The binder covers a largely hydrophobic surface on a nuclear transport factor 2 family protein from Alphaproteobacteria, where a helix near the target's C-terminus lies beside several strands and a short loop. Every structure and binding outcome here comes from computation, not measurement.

The target sequence: MDLLSRIAAELDCVQLVHEYANRLDAYDHDGFMQLWAEDGVLAMLGTEHRGPAAIRRWLEGREQGMICRHLVTNTVIRPETESSASGSCYTLAFRAGQAADSPPGALVNPTFLVSYRDRFMRDGERGWLLARREVVADLVGPDQMRALLLGARATAS

The starting design, a 64-residue helical minibinder: MDEEEEEKFLDALEKFFLIFLRTPSNTLEDMVKIAAAQFPDDPELGEERKKAFKALVKQASKMF

Structure prediction before any mutation:
Amino acid sequence: MDLLSRIAAELDCVQLVHEYANRLDAYDHDGFMQLWAEDGVLAMLGTEHRGPAAIRRWLEGREQGMICRHLVTNTVIRPETESSASGSCYTLAFRAGQAADSPPGALVNPTFLVSYRDRFMRDGERGWLLARREVVADLVGPDQMRALLLGARATAS
Amino acid sequence: MDEEEEEKFLDALEKFFLIFLRTPSNTLEDMVKIAAAQFPDDPELGEERKKAFKALVKQASKMF
């Protein structure tokens, strides 16, 4: 793989990584789906969401109306061939309910820190796309952990 | 359930959830069975913890 092709692949895949976060935070579901290869896989929490219908179903199941910001850092993209690459990054997320639907919201503790482990593929017509994203939960914020535990307990009653 | 029992329930739930998050090869169904099997002394409490764990994983999946 020549140097120019490698640099272009790195830049395009970094764009995919950041647009994943941006489109989640904007609740841009149609735009989020455009990032994925046709048989793309989102793997998280013991489940693989395979293909567009499964990924969109997960996306539409997310809570709405929250100020959410995914801060992507430590991005490394590893081009392999003219049509394949891998990558990894950390993401620190803040999630807060909108106060009367008016920013700014109150600053909250981070909700989580995750590692993403990514596979990319290049389509001749669509360019670089996300083929697989594996989500690994490294840290869960204590306020978020407590909220999850209390909510789960109430549901089980 | 009194306050002490509730706290123990929540502590156990948190421990199983953290194990689940760090063991990506396990499926939700496998972890639900393991969690239920850890509390054989009270079948009703075992079923309650199983339901809570499923709810916890479902709710957590919405925030990533």

Edited residues always belong to the binder. Each design is built on the running best and compared with it, beginning with the starting design.

Could isoleucine in place of Phe17 and Leu21, asparagine in place of Pro24 and glutamine in place of Glu48 tighten the hold? Phe17 and Leu21, in the first helix, rest on the target's Met145 and Ala137. Pro24 grazes its Glu134, and Glu48 forms a salt bridge with its Arg153.

Result: No, a far looser hold is predicted. No reliable binding pose emerges. Reshaping two hydrophobic contacts while removing a charge pair may be too much at once.

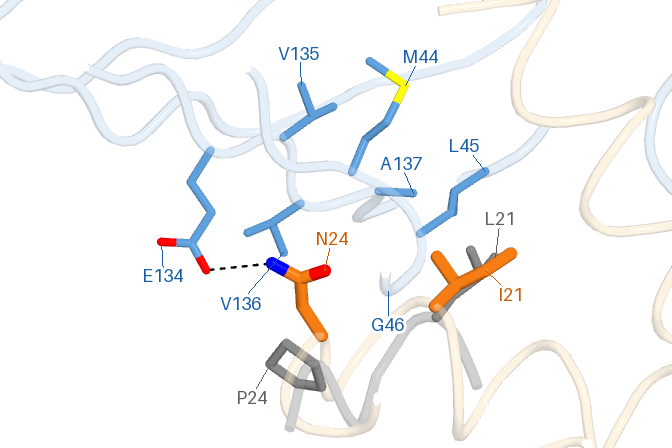
Isoleucine in place of Leu21 and asparagine in place of Pro24 near the target's Glu134 and Ala137, with old side chains gray, new ones orange and target residues blue. These views use one predicted model apiece and draw its polar contacts as dashes; a bond that most other predictions lack is treated as absent in the text.

Which way does binding move with alanine in place of Leu10, valine in place of Leu28, lysine in place of Glu48 and isoleucine in place of Leu56? On the target, Leu10 meets Leu149 and Arg153, Leu28 brushes Gly46, Glu48 pairs with Arg153, and Leu56 meets Leu148 and Ala152.

Result: No real change is predicted. Ile56 keeps both contacts, while Ala10 hardly reaches the target and the salt bridge from position 48 disappears. That bridge seems dispensable.

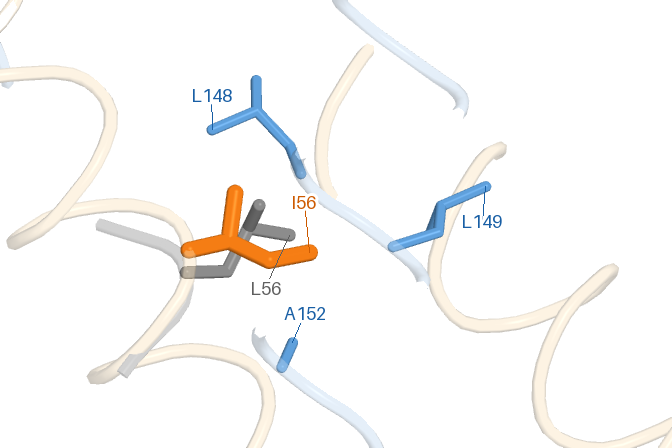
Isoleucine in place of Leu56, beside the target's Leu148, Leu149 and Ala152.

What is the verdict on methionine in place of Phe9, lysine in place of Leu21, serine in place of Ala52 and histidine in place of Lys62? Phe9, Leu21 and Ala52 lie against the target's Arg153, Ala137 and Ala152 respectively, and Lys62 skims the region around its Arg62.

Result: A major hindrance in the prediction, with no dependable pose. A charge at the hydrophobic contact of position 21 is one plausible cause.

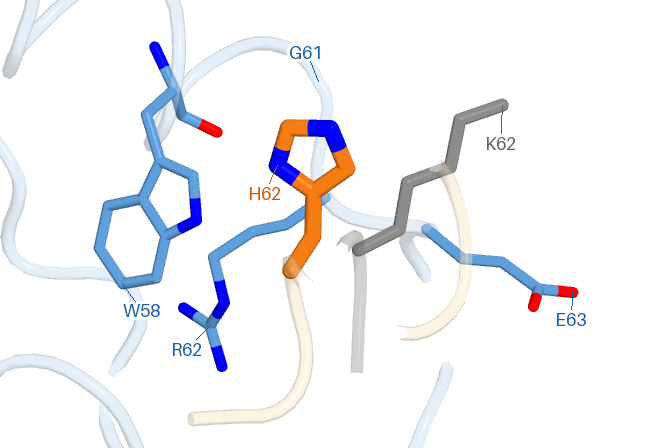
Histidine in place of Lys62, near the target's Trp58, Arg62 and Glu63.

Would aspartate in place of Leu13 and alanine in place of Leu56 compromise the hold? These leucines cover the target's helix at Leu149, Leu148 and Ala152.

Result: Yes, severely, as modelled. The binder finds no convincing position. Aspartate brings charge to a greasy patch and alanine probably leaves a gap.

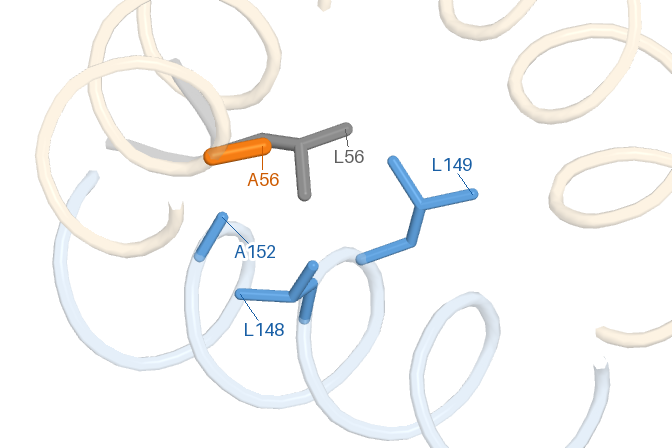
Alanine in place of Leu56, by the target's Leu148, Leu149 and Ala152.

Does leucine in place of both Asn26 and Met63 make a weaker binder? Asn26, in a loop, grazes the target's Gly46. Met63 nestles among its Arg95, Thr111, Phe112, Gln144 and Leu148.

Result: No, a stronger one is predicted, and both edits enter the running best. Leu63 keeps those neighbours except Thr111, Leu26 remains peripheral, and the binder's Glu7 gains a salt bridge to the target's Arg146. Leucine may fill the pocket with less flexibility than methionine, though neither edit is tested alone.

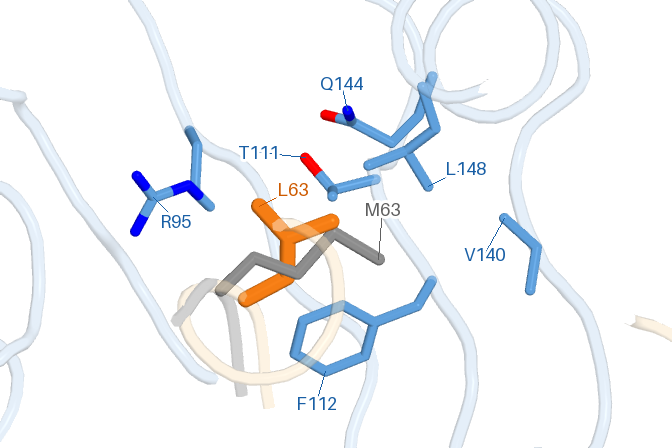
Leucine in place of Met63, among the target's Arg95, Phe112, Gln144 and Leu148.

Could tyrosine in place of Leu10 and tryptophan in place of Ala60 tighten the hold? Leu10 touches the target's Leu149 and Arg153, and Ala60 its Leu148.

Result: No, the computed hold is looser. Trp60 reaches the target's Leu45, Phe112 and Val140, and Tyr10 meets its Ala152 and Arg153, but the binder's Glu6 and Glu7 lose their salt bridges. The added bulk may shift the binder, so more contact need not mean a better fit.

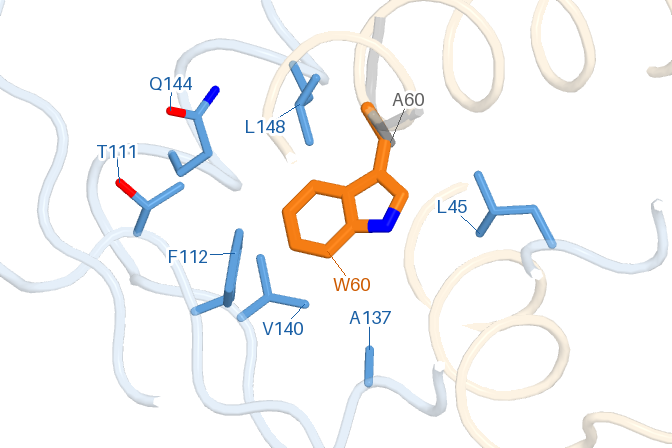
Tryptophan in place of Ala60, near the target's Leu45, Phe112, Val140 and Leu148.

Which way does binding go with tyrosine in place of Leu10, isoleucine in place of Ala55, glycine in place of Lys62 and leucine in place of Phe64? On the target, Leu10 meets Leu149 and Arg153, Ala55 meets Ala152 and Thr155, and Lys62 brushes Arg62. The terminal Phe64 occupies a pocket lined by the target's Leu45, Phe112, Val114, Val135 and Ala137.

Result: Upward: predicted binding improves, and all four edits carry forward. Tyr10 lies on the target's Arg153, Ile55 extends to its Ala156, and Gly62's backbone hydrogen-bonds to its Arg62. Leu64 stays in the pocket, adding the target's Met44 and a backbone hydrogen bond to its His70. Glycine's flexibility may help the tail settle, but the credit cannot be divided.

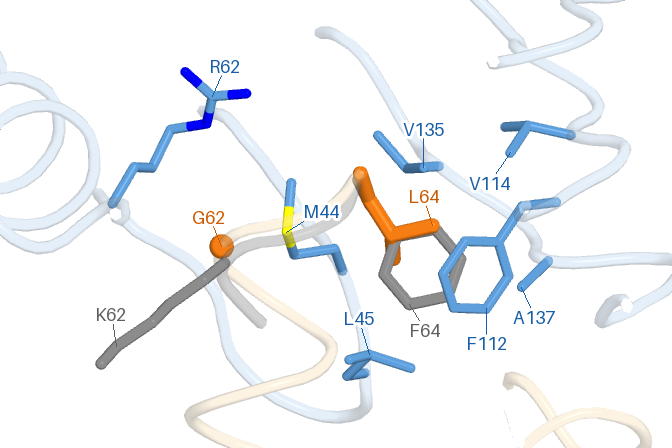
Leucine in place of Phe64 and glycine in place of Lys62, with the target's Met44, Leu45, Arg62, Phe112 and Val135.

Are serine in place of Lys51 and arginine in place of Ala60 a help, a hindrance or neither? Lys51 just reaches the target's Ala156, and Ala60 sits against its Leu148.

Result: A large predicted hindrance, leaving no trustworthy pose. Taken with the tryptophan design, this suggests that position 60 has little room.

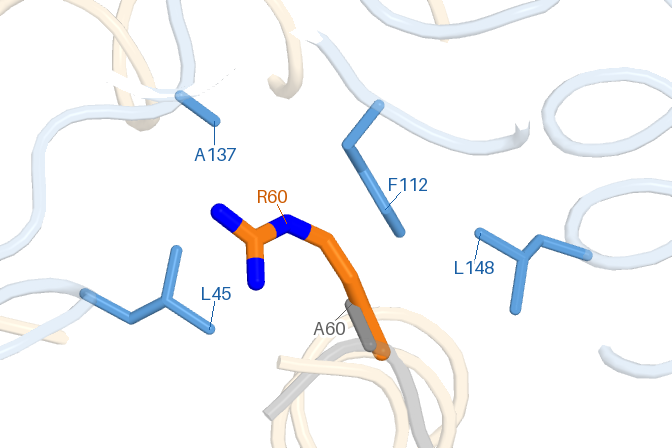
Arginine in place of Ala60, near the target's Leu45, Phe112 and Leu148.

Would lysine in place of Tyr10, glutamine in place of Glu14, asparagine in place of Ala52 and methionine in place of Gln59 compromise the hold? Along the target's helix, Tyr10 meets Arg153, Glu14 meets Met145 and Leu149, and Ala52 grazes Ala152. Gln59 touches the target's Gly151 and hydrogen-bonds to its Ala152 backbone.

Result: Yes, badly, in the model. Lys10 leaves the target's Arg153, perhaps repelled by the like charge. Met59 gains its Leu148 but cannot make the hydrogen bond, and the binder's Leu21 and Leu56 lose hydrophobic contacts.

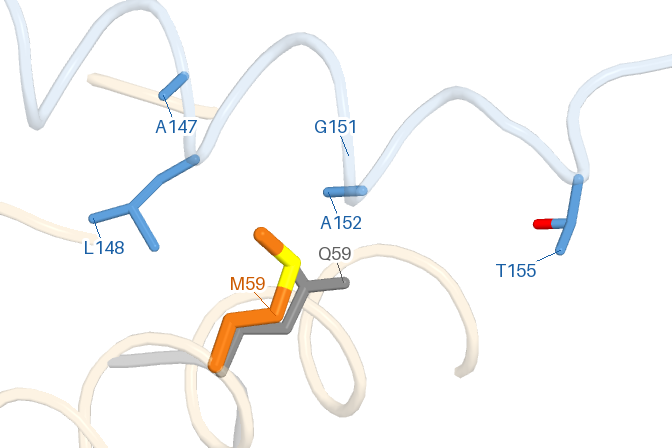
Methionine in place of Gln59, beside the target's Leu148, Gly151 and Ala152.

Does isoleucine in place of both Thr27 and Leu64 weaken the binder? Thr27 skims the target's Gly46, while Leu64 fills the pocket and bonds to its His70.

Result: Yes, it is predicted to be weaker. Ile27 still only skims. Ile64 loses the target's Val135, and its backbone bond moves from His70 to Arg62. Branching close to the backbone may keep it from reaching as deep.

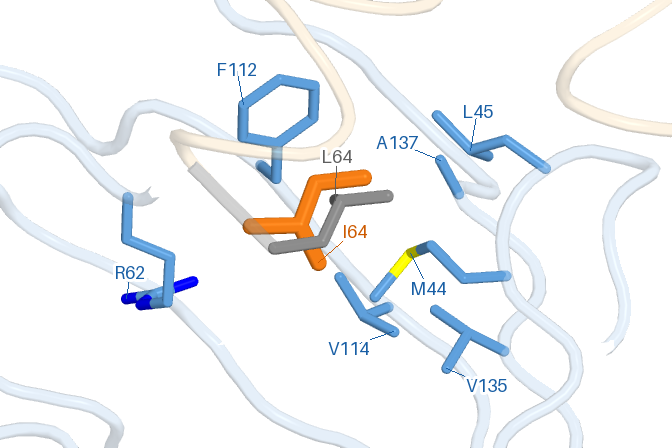
Isoleucine in place of Leu64, among the target's Met44, Leu45, Arg62, Phe112 and Val135.

Could lysine in place of Leu18 and isoleucine in place of Leu26 tighten the hold? Leu18 lightly touches the target's Val140 and Met145, and Leu26 its Gly46.

Result: No, the modelled hold stays similar. Lys18 lies on the target's Met145 and Ile26 remains marginal. At the rim, lysine can probably offer its carbon chain while keeping its charge in water.

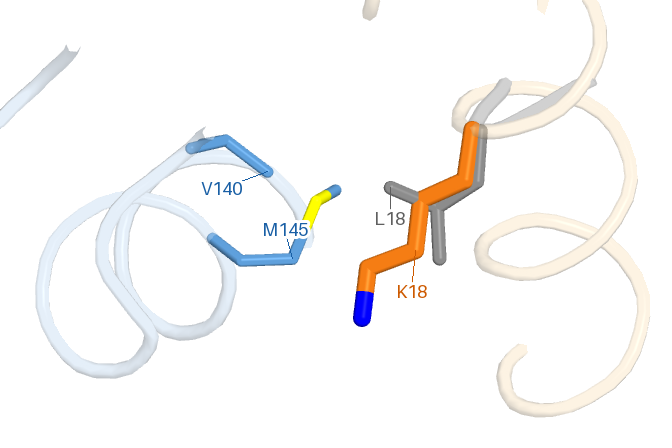
Lysine in place of Leu18, by the target's Val140 and Met145.

Where does binding head with leucine in place of Tyr10 and threonine in place of Leu21? Tyr10 rests on the target's Arg153, and Leu21 on its Ala137 and Val140.

Result: Downward: computed binding deteriorates. Leu10 keeps its partner. Thr21 hydrogen-bonds to the target's Ala137 backbone and touches its Leu45, but gives up Val140. The new bonds may not repay the lost hydrophobic cover.

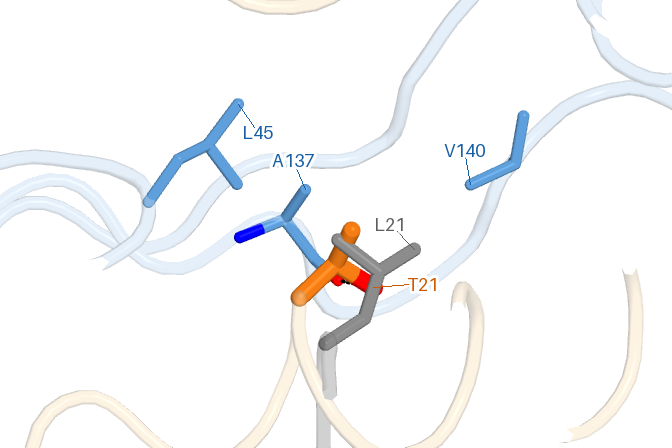
Threonine in place of Leu21, near the target's Leu45, Ala137 and Val140.

What is the verdict on valine in place of both Leu28 and Ile55? Leu28 brushes the target's Leu45 and Gly46, and Ile55 spans its Ala152, Thr155 and Ala156.

Result: Neither help nor hindrance is predicted. Val28 stays at the edge, and Val55 loses only the target's Ala156, which suggests some latitude in size here.

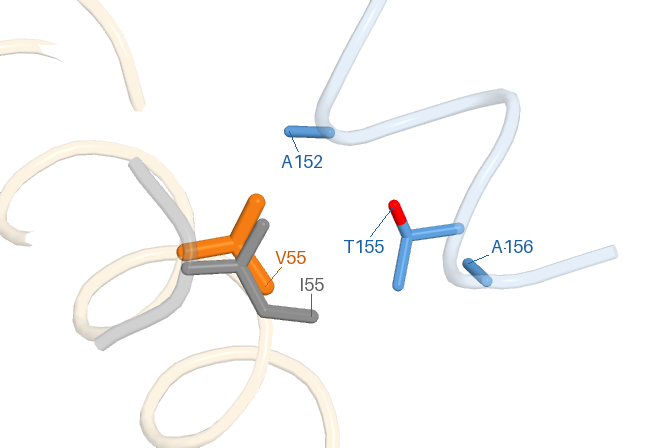
Valine in place of Ile55, facing the target's Ala152, Thr155 and Ala156.

Would glutamine in place of Phe20, serine in place of Thr23, alanine in place of Leu26 and proline in place of Leu28 compromise the hold? Phe20 covers the target's Leu45 and Gly46, the two leucines graze that loop, and Thr23 has no lasting contact.

Result: Yes, a weaker hold is expected. Gln20 retains only the target's Leu45, and Pro28 drifts out of contact. A polar side chain probably covers this loop less well than a ring, and proline may disturb the second helix.

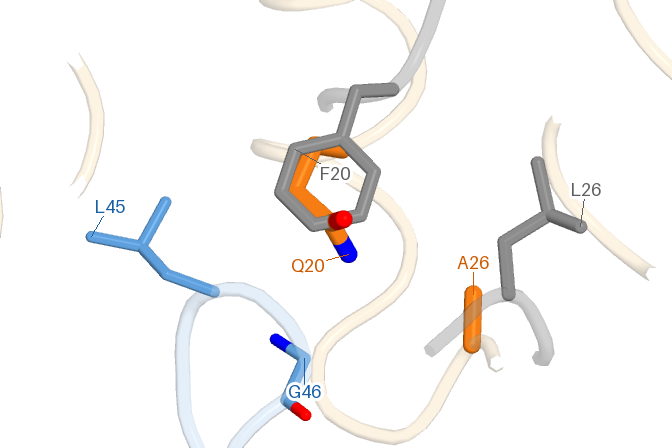
Glutamine in place of Phe20 and alanine in place of Leu26, by the target's Leu45 and Gly46.

Do phenylalanine in place of Glu7, leucine in place of Tyr10, aspartate in place of Glu14 and valine in place of Ala52 weaken the binder? On the target, Glu7 grazes Arg153, Tyr10 leans on it, Glu14 meets Met145 and Leu149, and Ala52 brushes Ala152.

Result: Yes, it is far weaker in the prediction. Phe7 finds no partner, Leu10 and Asp14 keep theirs, and Val52 presses on the target's Ala152, Arg153 and Ala156. Valine might wedge the helices apart, but the contacts do not clearly explain so large a drop.

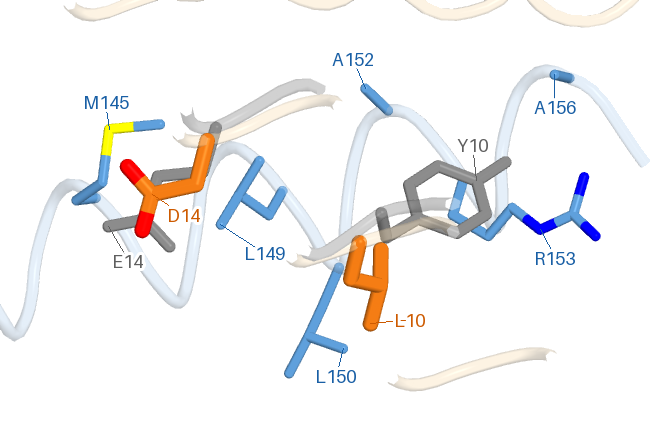
Leucine in place of Tyr10 and aspartate in place of Glu14, along the target's Met145, Leu149 and Arg153.

Could tyrosine in place of Ser25 and leucine in place of Glu48 tighten the hold? Neither residue touches the target consistently in the running best.

Result: Yes, a tighter hold is predicted, and both edits are kept. Leu48 settles on the target's Ala156, plausibly extending the hydrophobic contact along that helix. Tyr25 makes no lasting contact, though an indirect effect is possible.

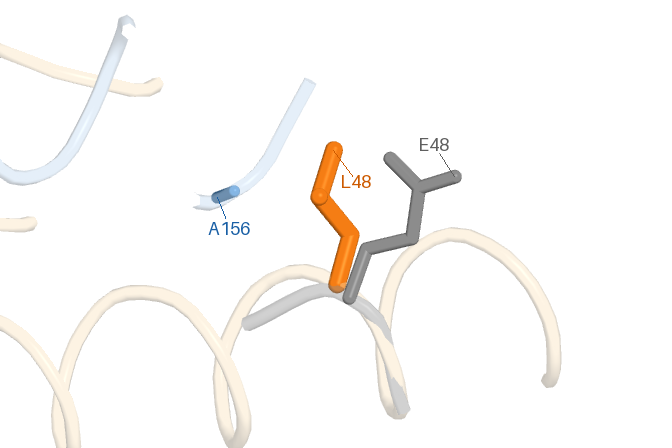
Leucine in place of Glu48, next to the target's Ala156.

Which way does binding move with glutamine in place of Phe20 and valine in place of Pro24? Phe20 lies on the target's Leu45, while Pro24 stays mostly clear of the target.

Result: Sharply downward in the prediction, with no credible pose. Glutamine at position 20 again accompanies a loss, and removing the proline may also loosen the binder's loop.

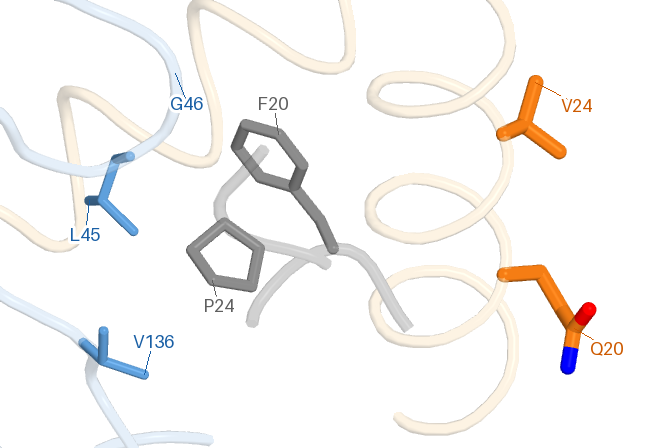
Glutamine in place of Phe20 and valine in place of Pro24, overlaid on the earlier design's pose near the target's Leu45, Gly46 and Val136.

The overall best is the design that adds Tyr25 and Leu48, with a confidently modelled interface and far better predicted binding than the start. It also carries Tyr10, Leu26, Ile55, Gly62, Leu63 and Leu64.

Its sequence: MDEEEEEKFYDALEKFFLIFLRTPYLTLEDMVKIAAAQFPDDPELGELRKKAFKILVKQASGLL

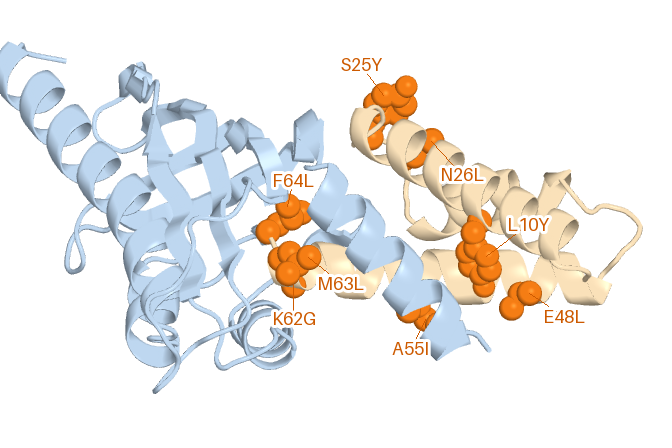
The final complex, with the target pale blue, the binder pale orange and side chains that differ from the start as orange spheres.

The predictions favor a binder that tucks its tail into the target's pockets and lays hydrophobic side chains along the target's helix. In the tail, they favor leucines at positions 63 and 64 around the target's Phe112, with backbone hydrogen bonds from Ser61, Gly62 and Leu64 to its Trp58, Arg62 and His70. In the third helix, they favor aliphatic residues at 48, 55 and 56, covering the target from Met145 to Ala156, and small alanines at 52 and 60. In the first helix, they favor Tyr10 against the target's Arg153, Glu14 and Phe17 on its Met145, Phe20 on its Leu45, and Leu21 on its Ala137 and Val140.

Rim positions 18 and 26 appear forgiving. The predictions discourage polar or charged residues at 13, 20 and 21, larger ones at 52 and 60, alanine at 56, isoleucine at 64 and replacing Pro24. Because every design combines edits, each of these preferences is an inference.